Target, a HAD family hydrolase: MELHGNRHTGAGPCCPGARAAGPRSDLSPSPHALSLDVWGTLIGSDPAFKPARNELLRAEFAPGVTPAQFDTALRGADRAADETCMTTGLDVGFDARVCLALQRLAVRSDTVPDRSAQLMARQTTLAMAHPPRPLAPELPTLVAAAARRMPIVLTSNTGMLPGVLMRDLLRLAGFDVDDLAMVFSNEVGAAKPAREIFDIAVRAVGVPAAQVLHVGDNPVADVQGGADAGLQTLLVAPDGMALAARLREIIAG

Starting minibinder, 93 residues: MSEETATNLAEFAVLVAENFSDEQVNELLQAVKKGRLPKEFIKKIFKGSKKGKVTEEELERFASLFKNRDPDVKRIFKSLLKLILEFRKRRRF

The site is a mostly helical face of the target. It combines nonpolar residues (A117, M120, A121, M128, V164, L165) with polar and charged ones (Q118, R122, T124, T125, D168, R171). The binder meets it mainly through helix 1 and helix 5. All structures and binding effects described here are computed, not measured.

## Variant 1: S79->T

S79->T leaves the design a stronger predicted binder. In helix 5 of the binder, S79 hydrogen bonds to target D168. Threonine keeps that bond and also packs against target V164 and L165. Nearby, binder L83 trades L165 for M120, while a couple of other contacts drop away.

The likely benefit is that threonine serves both sides of a mixed patch, with a hydroxyl for the acid and a methyl for the nonpolar pair. This variant becomes the current lead.

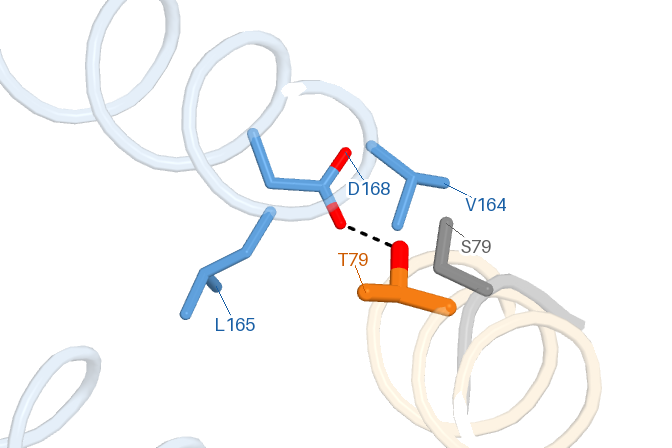
S79->T beside target V164, L165 and D168, with the old side chain gray, the new one orange and target residues blue. Each close-up shows one of several predicted models, with close polar atoms joined by dashes; some don't hold up in repeat predictions, and the text doesn't count them.

## Variant 2: R75->E + I76->M + R91->H

With R75->E + I76->M + R91->H, the binder is predicted to bind far less readily than the current lead. In the lead, these helix 5 residues rest on target D168 and R171 (R75), M128 (I76), and P113 (R91). The variant has no reliable pose, so its contacts are unknown. A glutamate beside D168 could be repelled, but the three substitutions cannot be separated.

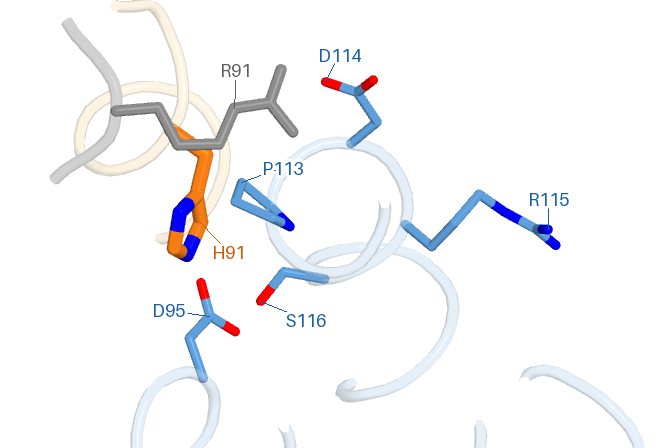
R91->H with target D95 and P113 through S116.

## Variant 3: E18->Q

In simulations of the complex, the E18->Q variant is predicted to bind less favorably than the current lead. Binder E18, in helix 1, packs against target Q118. Glutamine keeps this contact and adds a hydrogen bond, while binder V14 moves from Q118 to A121.

The contacts don't explain the decline. One possibility is that the negative charge is useful near target R122. E18 stays.

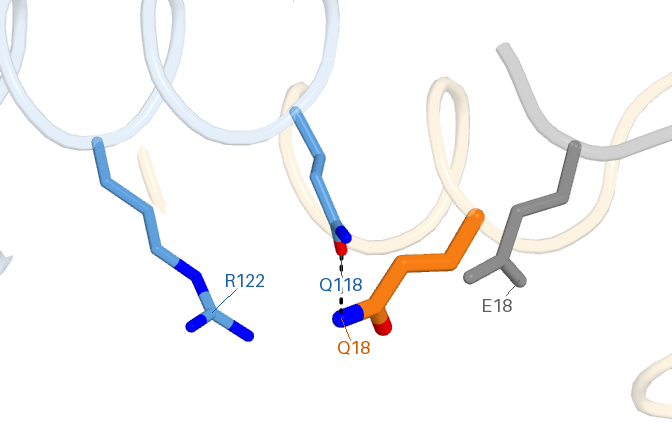
E18->Q with target Q118 and R122.

## Variant 4: A6->F + D72->E + R88->N

The A6->F + D72->E + R88->N variant's predicted binding outperforms the current lead. In helix 1, binder A6 only grazes target T125, whereas phenylalanine reaches M128 and A129. In helix 5, position 72 just brushes target L172 before and after, and position 88 goes from no lasting contact to a faint one with A117. Binder A17, L80 and L83 also gain packing.

An aromatic ring covering a nonpolar patch is the most plausible contributor, though no variant tests it alone. All three substitutions carry forward in the new lead.

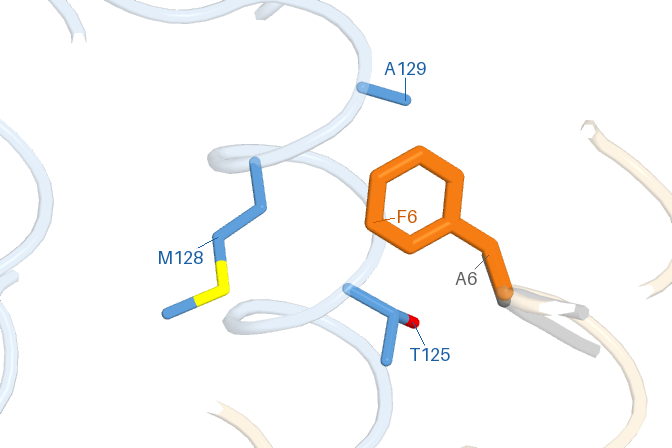
A6->F with target T125, M128 and A129.

## Variant 5: I84->E

I84->E makes for a much weaker predicted binder than the current lead. Binder I84, in helix 5, only lightly touches target A117, and with glutamate the complex has no dependable pose. A charge may be costly so close to the nonpolar middle of the interface, or isoleucine may support the binder's own fold. Either way, a light contact does not mean a position is free to change.

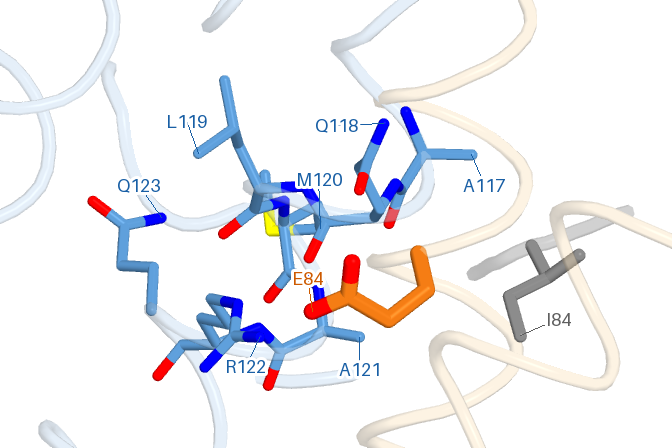
I84->E, laid onto the earlier design's pose, with target A117 through Q123.

## Variant 6: F6->I + R75->W + F87->V

Carrying F6->I + R75->W + F87->V, the binder is expected to bind much less readily than the current lead. Isoleucine at binder position 6 keeps target A129 but exchanges M128 for T125. W75 still lies on D168 and R171, adding a hydrogen bond to D168 and packing with L172. V87 retains S116, A117 and M120 but loses F94. Binder A17 and E18 both let go of Q118.

Shrinking two aromatic side chains and removing a positive charge could each hurt, and the new contacts at position 75 evidently don't compensate.

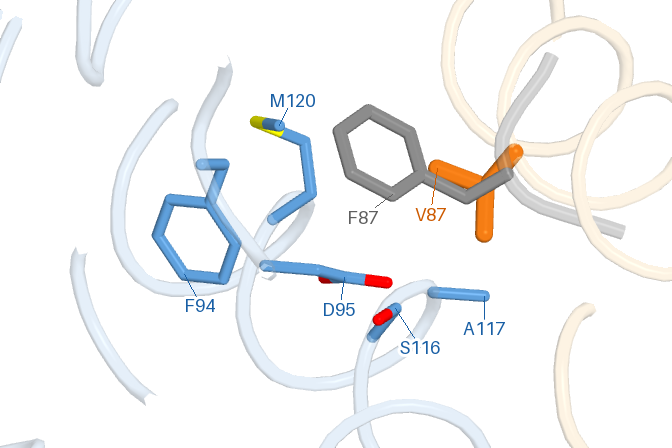
F87->V with target F94, D95, S116, A117 and M120.

## Variant 7: R91->Y

The modelled R91->Y complex is less favorable than that of the current lead. Binder R91, late in helix 5, packs against target P113 and D114. Tyrosine makes no persistent contact, and the pose shifts. Binder K82 gains a salt bridge to D168 and R75 reaches L172, but helix 1 is rearranged: F6 moves from M128 to T125, A10 leaves T125 and V14 leaves R122.

A long, flexible, positive side chain beside acidic D114 probably helps hold this end in place, so R91 is kept.

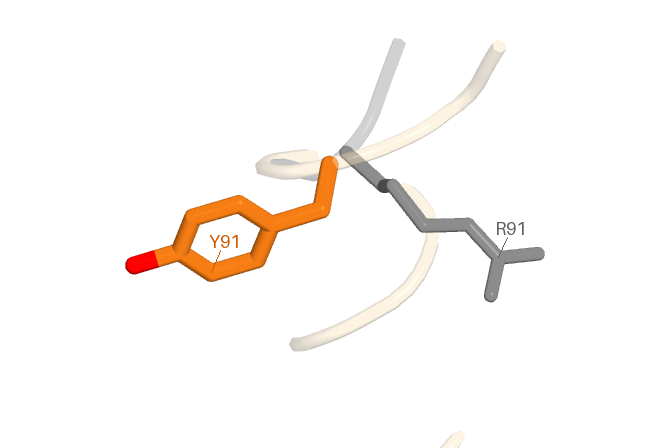
R91->Y, with the old binder laid onto the new pose and no target residue close enough to be drawn.

## Variant 8: R75->V

The R75->V variant's computed binding falls far short of the current lead. Binder R75 lies against target D168 and R171, while the short valine only skims M128 and L172. In helix 1, A17 and E18 also lose their contacts.

Arginine's closeness to the like-charged R171 looks like a flaw, but its reach and its positive charge near D168 apparently matter more. Valine's poor helix propensity may add to the cost.

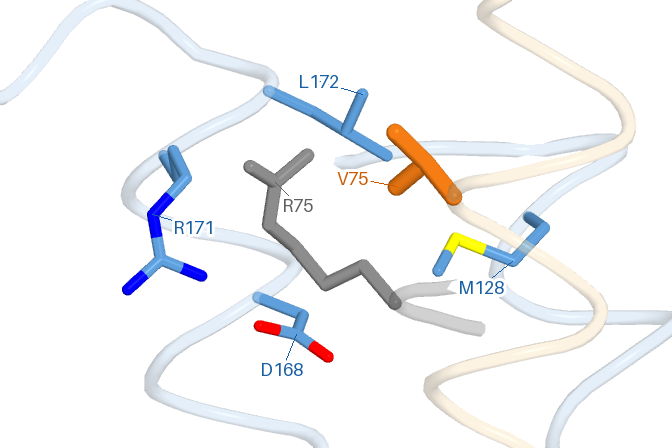
R75->V with target M128, D168, R171 and L172.

## Variant 9: F87->H

F87->H leaves the design a weaker predicted binder than the current lead. Binder F87, in helix 5, sits among target F94, S116, A117 and M120. Histidine keeps the last three and hydrogen bonds to S116, but loses F94. Binder E86 also loses a hydrogen bond to target N186.

Valine missed F94 too, which suggests that this spot prefers a large nonpolar ring to a smaller side chain, even one offering a hydrogen bond.

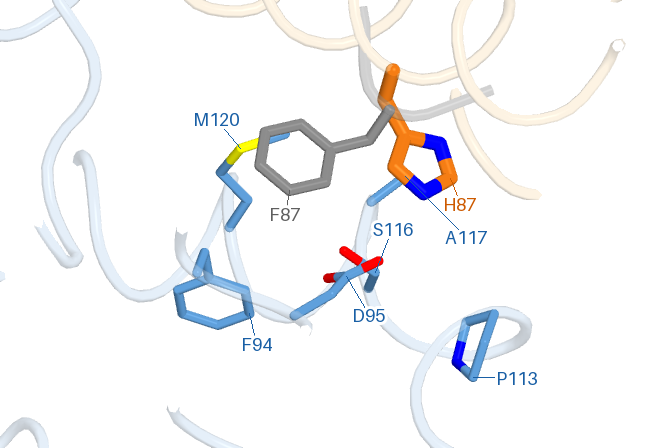
F87->H with target F94, D95, P113, S116, A117 and M120.

## Variant 10: A17->K + I76->S + T79->I

After A17->K + I76->S + T79->I, the binder is predicted to engage the target far less readily than the current lead, and no trustworthy pose emerges. Lysine puts bulk and charge where binder A17 fits against target A117 and Q118. Serine removes the nonpolar side chain that meets M128, and isoleucine lacks the hydroxyl that T79 offers D168. Any of these could be responsible.

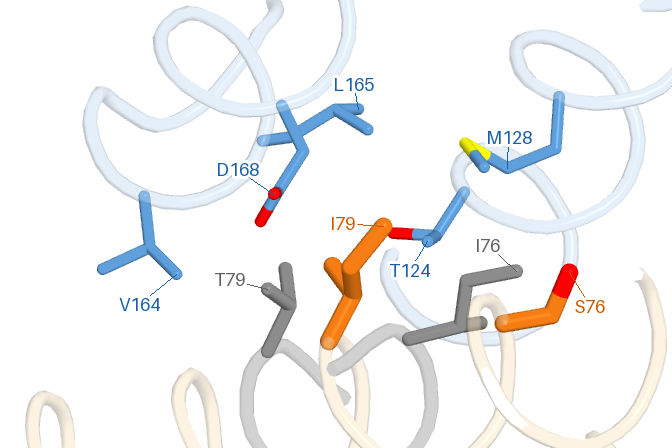
T79->I and I76->S with target T124, M128, V164, L165 and D168.

## Variant 11: R75->Y

In simulations, the R75->Y variant is predicted to bind far less favorably than the current lead. Binder R75's contacts with target D168 and R171 give way to an uncertain pose. Tyrosine is much larger than valine and also does badly, so size alone seems insufficient. Every replacement tried here lacks arginine's positive charge and some of its flexibility, and either may be what this position needs.

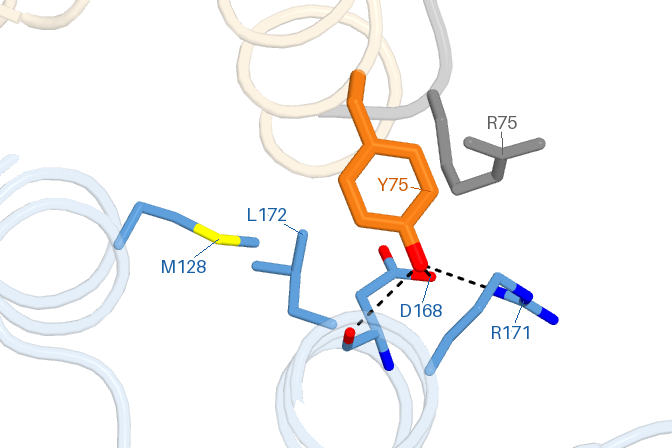
R75->Y with target M128, D168, R171 and L172.

## Variant 12: A13->S + L83->G + F87->Q

Predicted binding of the A13->S + L83->G + F87->Q variant is far poorer than the current lead's, with no well-defined pose. In the lead, binder A13 in helix 1 grazes target A121, L83 packs against M120, T124, P162 and V164, and F87 covers the patch by F94. Losing two large nonpolar side chains from successive turns of helix 5 is the likely problem, and glycine may also loosen the helix. The individual costs are unknown.

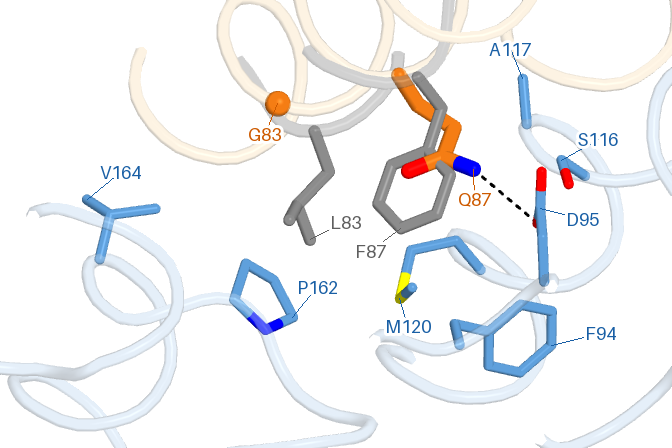
F87->Q and L83->G with target F94, D95, S116, A117, M120, P162 and V164.

## Variant 13: L80->I

L80->I yields a stronger predicted binder than the current lead. Binder L80, in helix 5, packs against target A121, T124 and T125. Isoleucine keeps A121 and T124 but drops T125, and binder L83 loses T124.

Contacts are only lost, so they don't account for the gain. The β-branched shape may simply fit better at the same size. This variant becomes the lead.

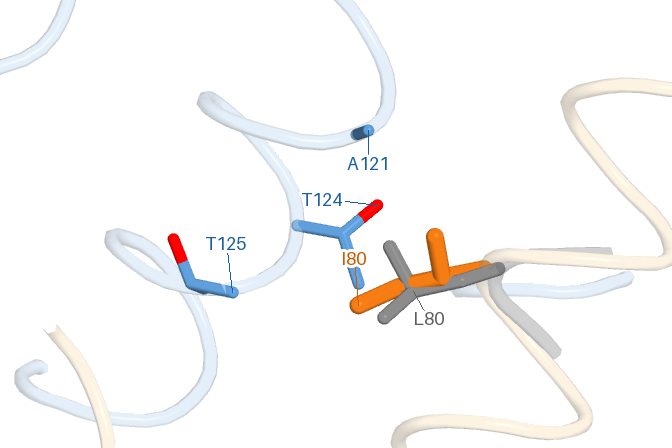
L80->I with target A121, T124 and T125.

## Variant 14: A13->V + L83->A + E86->K

With A13->V + L83->A + E86->K, the binder is expected to bind far less readily than the current lead, and its placement is unresolved. Valine adds bulk where binder A13 grazes target A121. Alanine removes most of the side chain L83 lays on M120, P162 and V164. Lysine reverses the charge of E86, which lightly touches V164 and N186.

Both variants that shorten L83 do very badly, but both also change A13, so leucine's importance remains an inference.

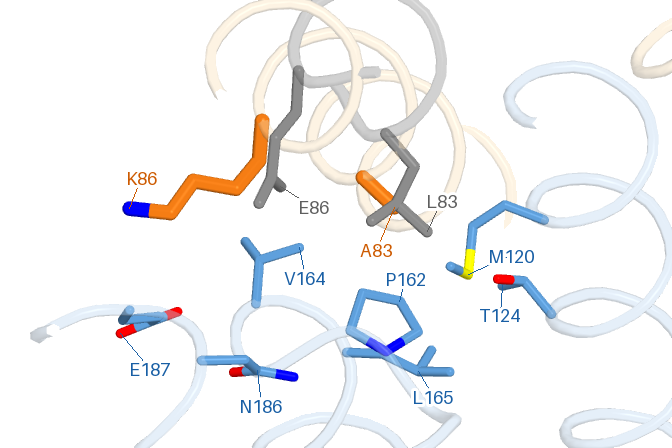
L83->A and E86->K with target M120, T124, P162, V164, L165, N186 and E187.

## What this target wants

The best design overall is variant 13, which carries A6->F + D72->E + S79->T + L80->I + R88->N. Its modelled interface is confident, and it is predicted to bind far better than the starting design.

Final sequence: MSEETFTNLAEFAVLVAENFSDEQVNELLQAVKKGRLPKEFIKKIFKGSKKGKVTEEELERFASLFKNRDPEVKRIFKTILKLILEFNKRRRF

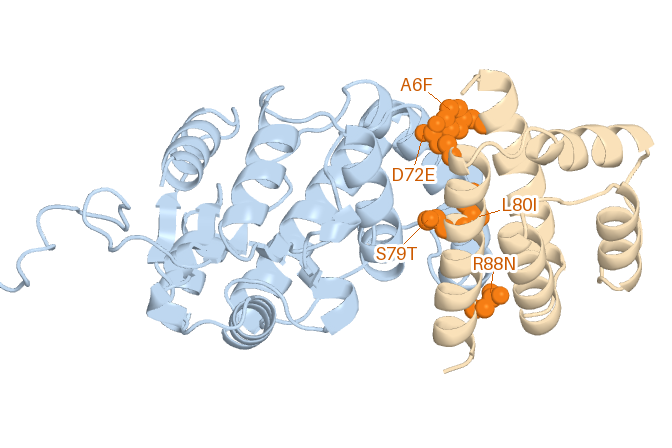
The final complex, with the target pale blue, the binder pale orange and side chains that differ from the start as orange spheres.

The predictions favor a nonpolar stripe along binder helix 5: isoleucine at 80 against target A121 and T124, phenylalanine at 87 by F94 and M120, and isoleucine rather than glutamate at 84. I76 on M128 and L83 on M120, P162 and V164 probably belong to it too, though neither is tested alone. Beside this stripe, they favor threonine at 79, which both hydrogen bonds to D168 and packs on V164 and L165. Arginines flank it, at 75 by D168 and at 91 by P113 and the backbone of D114.

On helix 1, the favored design has F6 over target M128 and A129, and the small A10, V14 and A17 along the target's helix. Glutamate is preferred to glutamine at 18.

The predictions argue against replacing either arginine, putting a negative charge at 84 or shrinking the large nonpolar side chains. A new hydrogen bond or salt bridge is not enough on its own, since several variants gain one and are still predicted to bind worse.